Nanobody design against a rhodanese domain-containing protein

The target is a rhodanese domain-containing protein from Propionigenium maris.

Target sequence: MELTKYSDIIEKQEDKFDVEKEEALRLITDPNVVVLDVRTPEEIAEVPSLVEDPLNINYYDEDFESKIEELNREGEYLVVCRSGNRSMRTCFMMEAKGFKKLYNLKDGMDGCNA

Starting nanobody, numbered sequentially along the chain: QVQLQESGGGLVQAGGSLRLSCAASGRTSGINTMGWFRQAPGKEREFVTAISWVNGSTNYADSVKGRFTISRDNAKNTAYLQMNSLKPEDTAVYYCAGSYFALTSREERYQYWGQGTQVTVSS

Computed backbone of the complex, before any changes:
Amino acid sequence: MELTKYSDIIEKQEDKFDVEKEEALRLITDPNVVVLDVRTPEEIAEVPSLVEDPLNINYYDEDFESKIEELNREGEYLVVCRSGNRSMRTCFMMEAKGFKKLYNLKDGMDGCNA
Amino acid sequence: QVQLQESGGGLVQAGGSLRLSCAASGRTSGINTMGWFRQAPGKEREFVTAISWVNGSTNYADSVKGRFTISRDNAKNTAYLQMNSLKPEDTAVYYCAGSYFALTSREERYQYWGQGTQVTVSS
């Protein structure tokens, strides 16, 4: 009997989109890169994003996914959150929706400010 | 950051025409929608029209349908608003706005705004 878990066949590479702090800082100097910050407004008020005017779509909003679906699929996005987890999940969701140029800030804003 | 610069506003007689331009510069590659809003004295800002940067689809407020035409020149990162058959009630400050979101009339979906250009339509 062959038992193969579906997850073993299509295993996600959790670090697939990950970039370290140095690459993220390089990316934000590129005018083509959109910083997508998926933290709450309160979190952003306490710890500013990588750029002064990020695109903020709150991960916990009921319309989070529909807002993501309305973004330009051809855009280039550096996705950030506090620890890197919400942004990582966001990258996988965006890839599934046909987005092509995605980066996840590994360890989130916590890692950048350490 | 995206900077939006409107031009083309001015004074015109009722029945006349004006063409507004909105030039976008800066981090423009993710822009999905460009729109125009207007604010008449003592009134809330209202949606006028928008165009998709991706596929060219348009949306118009009912009050301007058939009189206003939005268009785009993606190579120049510029949106245009042709305003024909102008009426005194079209008098307002016109704002160009840019959005990362798909075509929408919802003001809160626009992240970038120009400073506005005055359009005055005399009787």

Every structure and outcome here is a computed prediction, and none rests on a binding measurement.

1. The first mutant has isoleucine in place of Val54, in the binder's CDR2. The starting design has no reliable docked position, so the valine has no known partners. The mutant comes out behind in the prediction and is equally unsettled, leaving no contacts to explain why. The starting design remains the current lead.

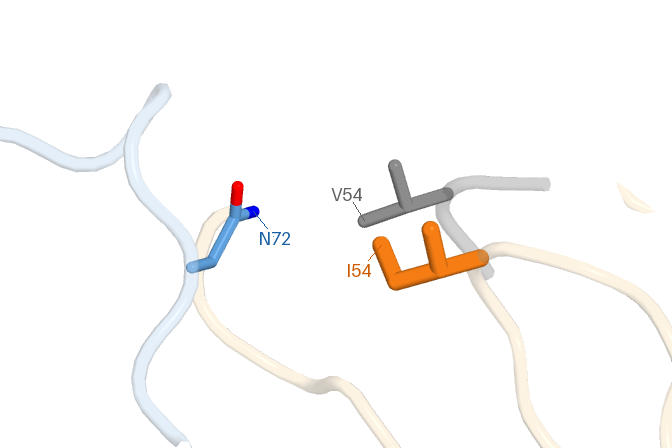
Isoleucine in place of Val54 near target Asn72, with the old side chain gray, the new one orange and the target blue. Only one of the repeated predictions is pictured each time, with dashes for its possible hydrogen bonds; the text counts only contacts that most of the models share.

2. Aspartate goes in place of Phe101, a CDR3 residue that likewise has no assignable contacts. By the model, this mutant is less likely to bind, and it is dropped. It finds no dependable pose, so any cost of trading an aromatic ring for a charge is conjecture.

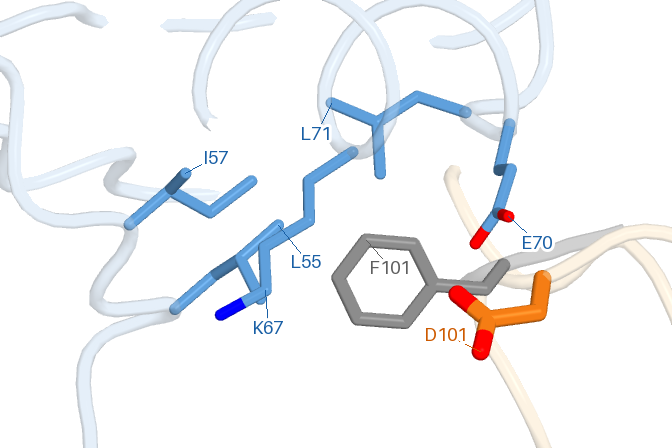
Aspartate in place of Phe101, with target Leu55, Ile57, Lys67, Glu70 and Leu71.

3. Two mutations come together on the still unplaced binder: histidine in place of Asn32 in CDR1 and tryptophan in place of Tyr100 in CDR3. The pair scores below the current lead and is set aside. Docking stays uncertain, and neither larger side chain can be singled out.

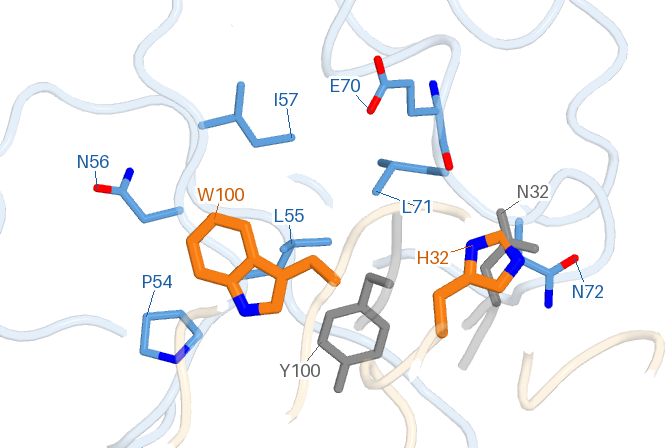
Tryptophan in place of Tyr100 and histidine in place of binder Asn32, with target Pro54 to Ile57 and Glu70 to Asn72.

4. This mutant puts threonine in place of Ser29 in CDR1, with tryptophan in place of Ala102 and methionine in place of Arg109 in CDR3. None of the old residues has an established partner. The combination is predicted to weaken binding and is not kept. Again there is no trustworthy pose to interpret.

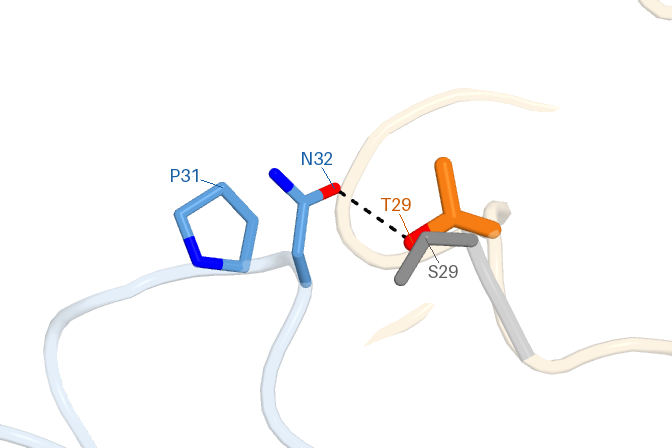
Threonine in place of Ser29, with target Pro31 and Asn32.

5. Leucine goes in place of Ile31, a CDR1 residue with no defined contacts. The mutant comes out ahead in the prediction and becomes the current lead. The binder now settles on the target, although Leu31 only grazes target Asn72. The different branching may help indirectly, through the shape of the loop.

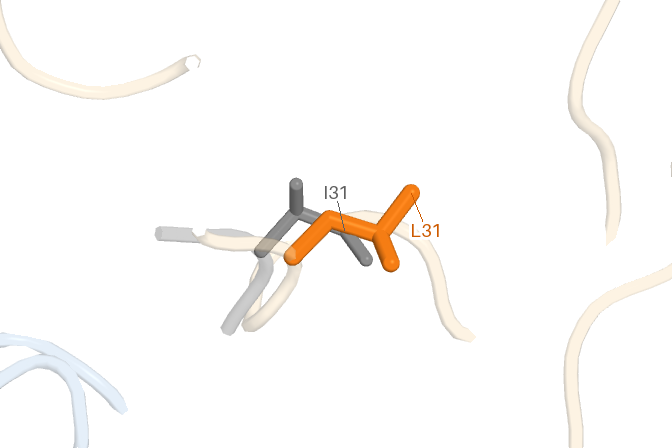
Leucine in place of Ile31, with no target residue near enough to draw.

6. Threonine in place of Ser29 is paired with leucine in place of Tyr100. The serine hydrogen-bonds to and rests against target Asn32, while the tyrosine lies on target Val34 and Leu55. The mutant is expected to be a far weaker binder and is discarded. The defined pose disappears. Leucine may cover that hydrophobic patch less well than a ring, but the threonine could also be responsible.

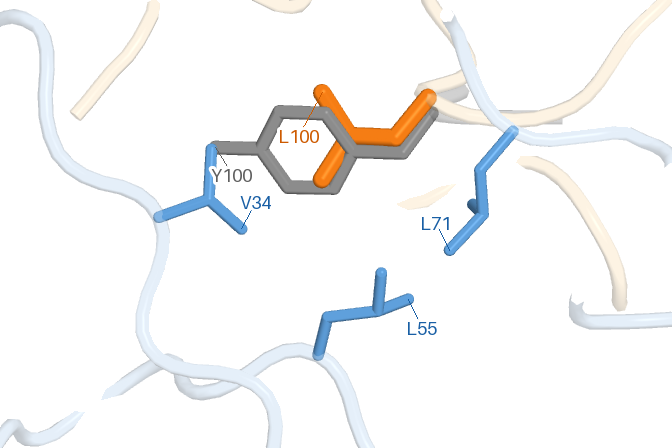
Leucine in place of Tyr100, with target Val34, Leu55 and Leu71.

7. Glycine in place of Ser29 removes the side chain from a residue that hydrogen-bonds with target Asn32. This mutant scores above the current lead and replaces it. Gly29 makes a backbone-to-backbone hydrogen bond with target Pro31. Binder Asn32 and Val54 now reach target Asn72, and Tyr112 hydrogen-bonds to target Asp53, while the binder's Gln1 loses its hold on target Val35, Val51 and Asp53. Glycine's flexibility probably lets CDR1 sit better against the target loop.

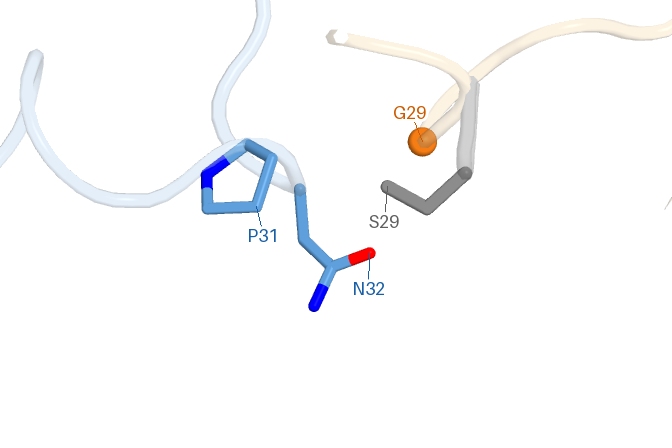
Glycine in place of Ser29, with target Pro31 and Asn32.

8. CDR3 receives asparagine in place of Ala102 and phenylalanine in place of Tyr112. The alanine touches target Glu70 and shares a backbone hydrogen bond with it, and the tyrosine hydrogen-bonds to target Asp53. The pair is predicted to strengthen binding, and both are carried forward. Asn102 keeps the backbone bond and adds hydrogen bonds to the main chain of target Glu70, Leu71 and Asn72, while Phe112 simply leans on Asp53. Binder Gly30 also bonds to target Pro31, and Phe101 reaches target Leu55. A small amide suits exposed backbone at the end of a helix, making Asn102 the likelier contributor, though it is not tested alone.

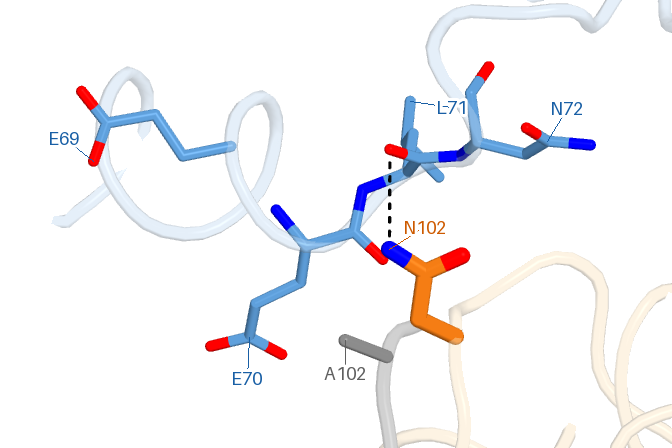
Asparagine in place of Ala102, with target Glu69, Glu70, Leu71 and Asn72.

9. Tyrosine goes in place of Phe101, whose ring sits among target Leu55, Ile57, Lys67, Glu70 and Leu71. The prediction is essentially unchanged, so the current lead stands. Tyrosine touches the same residues, suggesting that the ring does the work and the hydroxyl adds little.

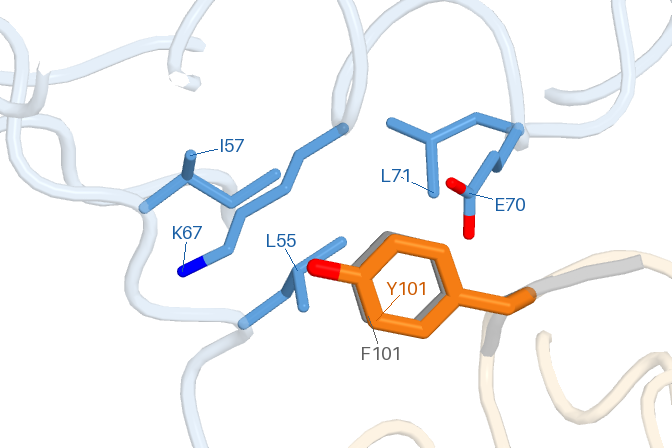
Tyrosine in place of Phe101, with target Leu55, Ile57, Lys67, Glu70 and Leu71.

10. Tyrosine in place of Phe101, in that same pocket, is joined by glycine in place of Ser57, a CDR2 residue without a lasting target contact. The mutant scores level with the current lead and is not adopted. The ring keeps its neighbors, and Gly57 has no steady partner. Binder Gln111 gains a hydrogen bond to the backbone of target Pro54, while binder Asn32 leaves target Asn72, changes that may offset each other.

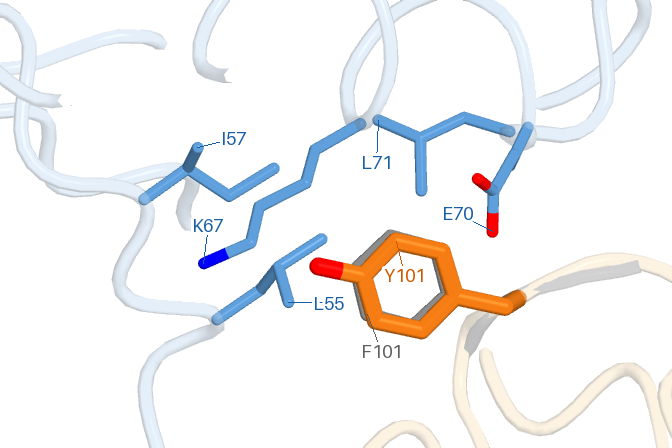
Tyrosine in place of Phe101 in the Gly57 mutant, with target Leu55, Ile57, Lys67, Glu70 and Leu71.

11. Threonine in place of Val54, which just brushes target Asn72, accompanies glycine in place of the non-contacting Ser57 and tyrosine in place of the pocket residue Phe101. This mutant falls far behind in the prediction and is dropped. Thr54 still only brushes Asn72, but Tyr101 loses target Leu55 and Ile57, and binder Arg27 and Gly30 lose contacts with target Ile28 and Pro31. Only the threonine distinguishes this from mutant 10, so it appears costly in this combination, perhaps by unsettling a CDR2 already loosened by glycine.

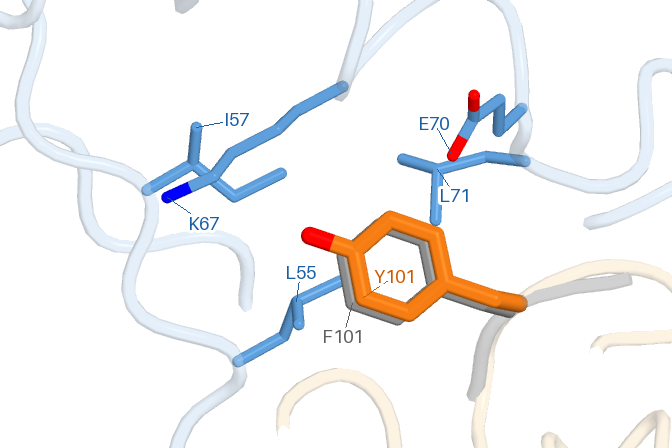
Tyrosine in place of Phe101 in the Thr54 and Gly57 mutant, with target Leu55, Ile57, Lys67, Glu70 and Leu71.

12. Threonine in place of Val54 and tyrosine in place of Phe101 now come with lysine in place of Arg106, in CDR3. The valine and arginine only skim target Asn72 and Glu70, respectively, and the phenylalanine fills its pocket. The model finds this mutant more likely to bind, and it becomes the current lead. Lys106 forms a salt bridge with Glu70, Tyr101 keeps the full set of ring contacts, and Thr54 stays marginal. The new charge pair is the most plausible reason, though it is not isolated. Threonine at 54 is evidently tolerated here, with Ser57 retained.

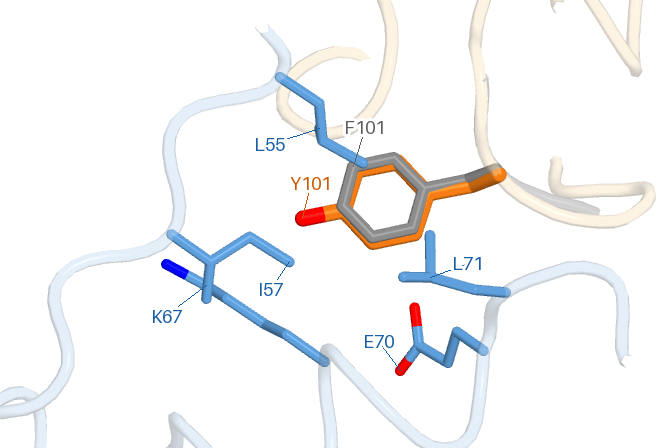
Tyrosine in place of Phe101 in the Thr54 and Lys106 mutant, with target Leu55, Ile57, Lys67, Glu70 and Leu71.

13. Aspartate goes in place of Glu108, a CDR3 residue with no persistent target partner. Predicted binding stays about the same, and the current lead is retained. The shorter acid also makes no stable contact, consistent with a position outside the interface.

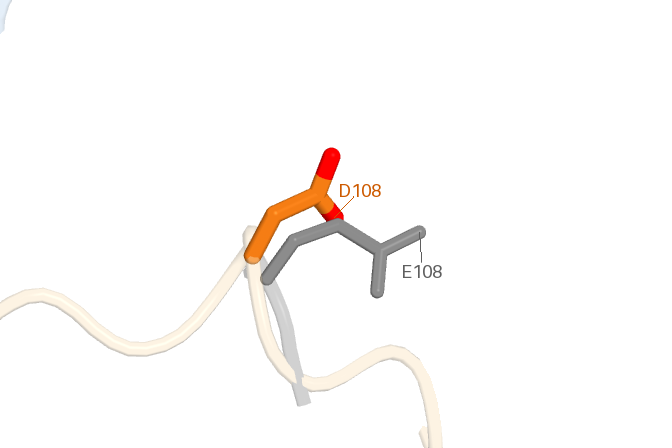
Aspartate in place of Glu108, with no target residue close enough to show.

14. This mutant has aspartate in place of Gly29, serine in place of binder Asn32 and tryptophan in place of Lys106. The old residues bond to the backbone of target Pro31, rest on target Asn72 and pair with target Glu70, respectively. It scores far below the current lead and is discarded. Asp29 touches target Pro31 and Asn32 without the backbone bond, Ser32 scarcely reaches Asn72, and Trp106 has no steady partner. Binder Tyr100 also loses its hydrogen bond to the backbone of target Asp53. The missing backbone bonds and salt bridge probably share the cost.

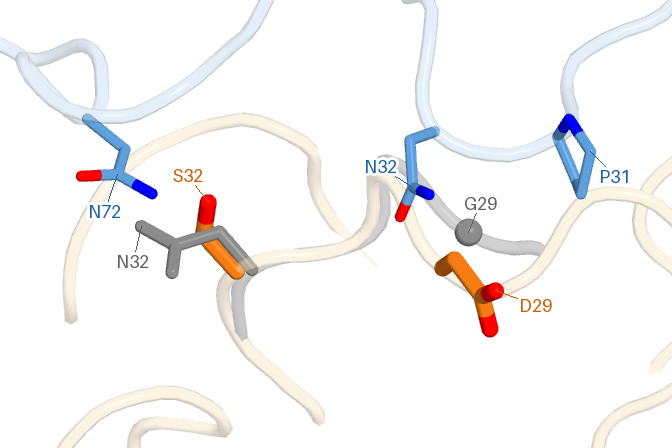
Aspartate in place of Gly29 and serine in place of binder Asn32, with target Pro31, Asn32 and Asn72.

15. Tryptophan goes in place of Asn102, which hydrogen-bonds along the backbone of target Glu70, Leu71 and Asn72. The mutation is predicted to weaken binding sharply and is not kept. Trp102 lies against the same stretch and keeps the backbone-to-backbone bond with Glu70, but of the other hydrogen bonds only the one to Leu71 survives. Binder Tyr100 loses its bond to target Asp53 as well. Bulk seems a poor substitute for a compact, well-placed amide.

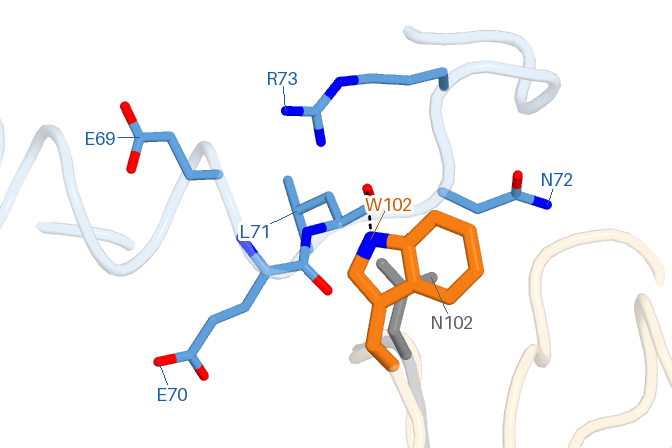
Tryptophan in place of Asn102, with target Glu69 to Arg73.

16. CDR1 takes tryptophan in place of Gly29, valine in place of Gly30 and threonine in place of Asn32. Both glycines share backbone hydrogen bonds with target Pro31, and the asparagine rests on target Asn72. The result is expected to be a much weaker binder, so the current lead stays. Trp29 still touches and hydrogen-bonds to Pro31, and Val30 meets target Val34, but both backbone-to-backbone bonds vanish and Thr32 hardly reaches Asn72. Binder Arg27 loses contacts with target Asp30 and Pro31. The added side chains likely prevent the close approach that glycines allow.

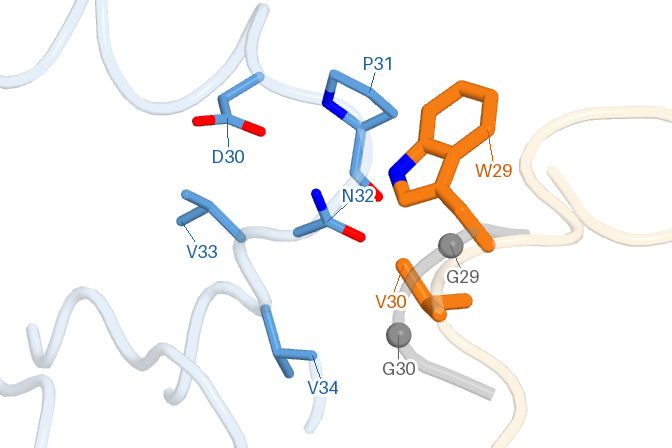
Tryptophan in place of Gly29 and valine in place of Gly30, with target Asp30 to Val34.

17. Isoleucine returns in place of Leu31, together with aspartate in place of Asn55 in CDR2 and aspartate in place of Glu108. None of the old residues contacts the target steadily. The mutant comes out ahead in the prediction and takes over as the current lead. The new residues have no steady partners either, and binder Asn32 slips off target Asn72, so the contacts do not explain the gain. Leucine at 31 is evidently dispensable in this background.

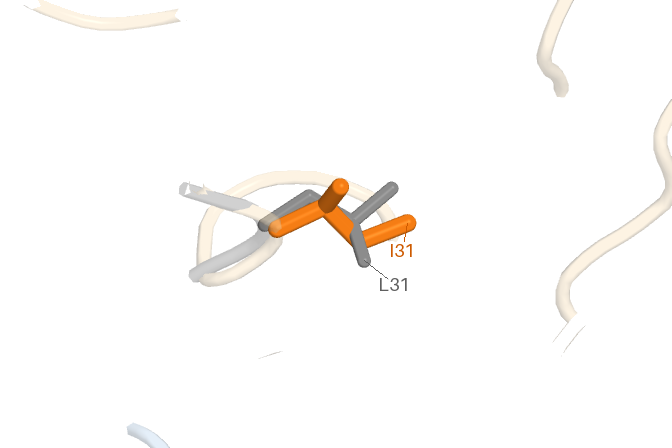
Isoleucine in place of Leu31, with no target residue within drawing range.

18. Glycine in place of Arg27, in CDR1, comes with phenylalanine in place of Tyr101 and lysine in place of Arg109. Arg27 hydrogen-bonds to the backbone of target Ile28, Asp30 and Val33 and lies against target Pro31 and Val51. Tyr101 occupies the ring pocket, and Arg109 pairs with target Glu70 while resting on the like-charged Lys67. By the model, this mutant is far less likely to bind, and it is dropped. Phe101 keeps the pocket and Lys109 the salt bridge, but Gly27 makes only glancing contact. The pose shifts, and new CDR1 bonds to target Asn32 and Asn72 come at the expense of Gly29's bond to Pro31 and the binder's N-terminal contacts. Losing Arg27 is the likeliest cause, though the lysine may contribute.

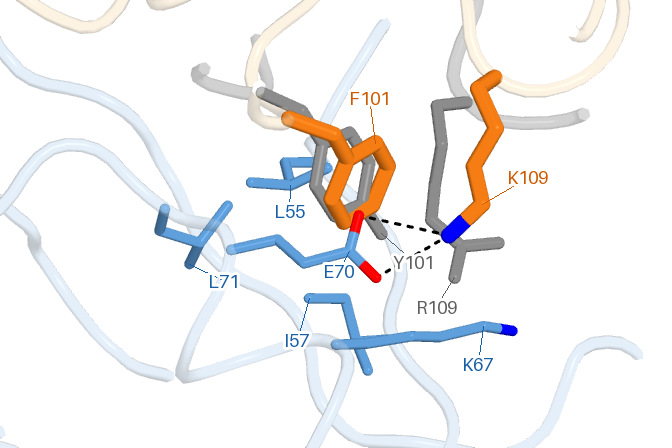
Phenylalanine in place of Tyr101 and lysine in place of Arg109, with target Leu55, Ile57, Lys67, Glu70 and Leu71.

Mutant 17 is the best design overall. It has a confidently modelled interface and is expected to be a far stronger binder than the starting nanobody.

Final sequence: QVQLQESGGGLVQAGGSLRLSCAASGRTGGINTMGWFRQAPGKEREFVTAISWTDGSTNYADSVKGRFTISRDNAKNTAYLQMNSLKPEDTAVYYCAGSYYNLTSKEDRYQFWGQGTQVTVSS

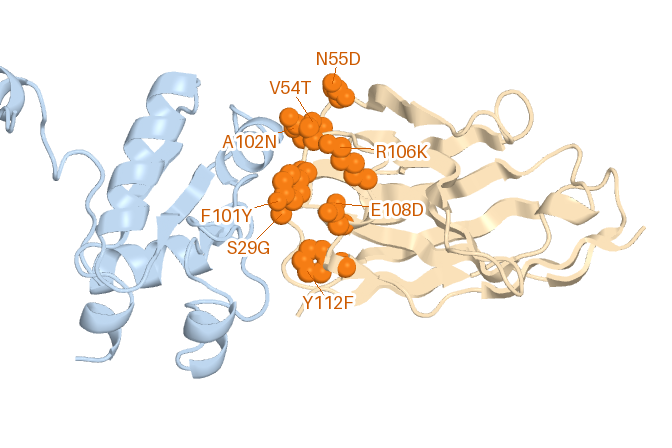
The final complex, with the target pale blue, the binder pale orange and side chains that differ from the start as orange spheres.

Against this target, the predictions favor a CDR1 that engages the backbone from target Ile28 to Val33. Arg27 supplies a long side chain rich in hydrogen-bond donors, and glycines at 29 and 30 bring the binder's main chain up to target Pro31.

In CDR3, they favor aromatic rings on the hydrophobic patch: Tyr100 over target Val34 and Leu55, and either phenylalanine or tyrosine at 101 among target Leu55, Ile57, Lys67, Glu70 and Leu71. Position 102 suits a small amide that bonds to the backbone from target Glu70 to Asn72, while positive charges at 106 and 109 pair with Glu70. Binder Gln1, Val2, Gln111 and Phe112 line the edge along target Glu52 to Pro54. CDR2 makes little direct contact.

The predictions argue against tryptophan at 102 and against combining Thr54 with Gly57. With less certainty, because these mutations come in groups, they also disfavor larger residues at 29 and 30, removing Arg27, and giving up the ring at 100 or the charge at 106.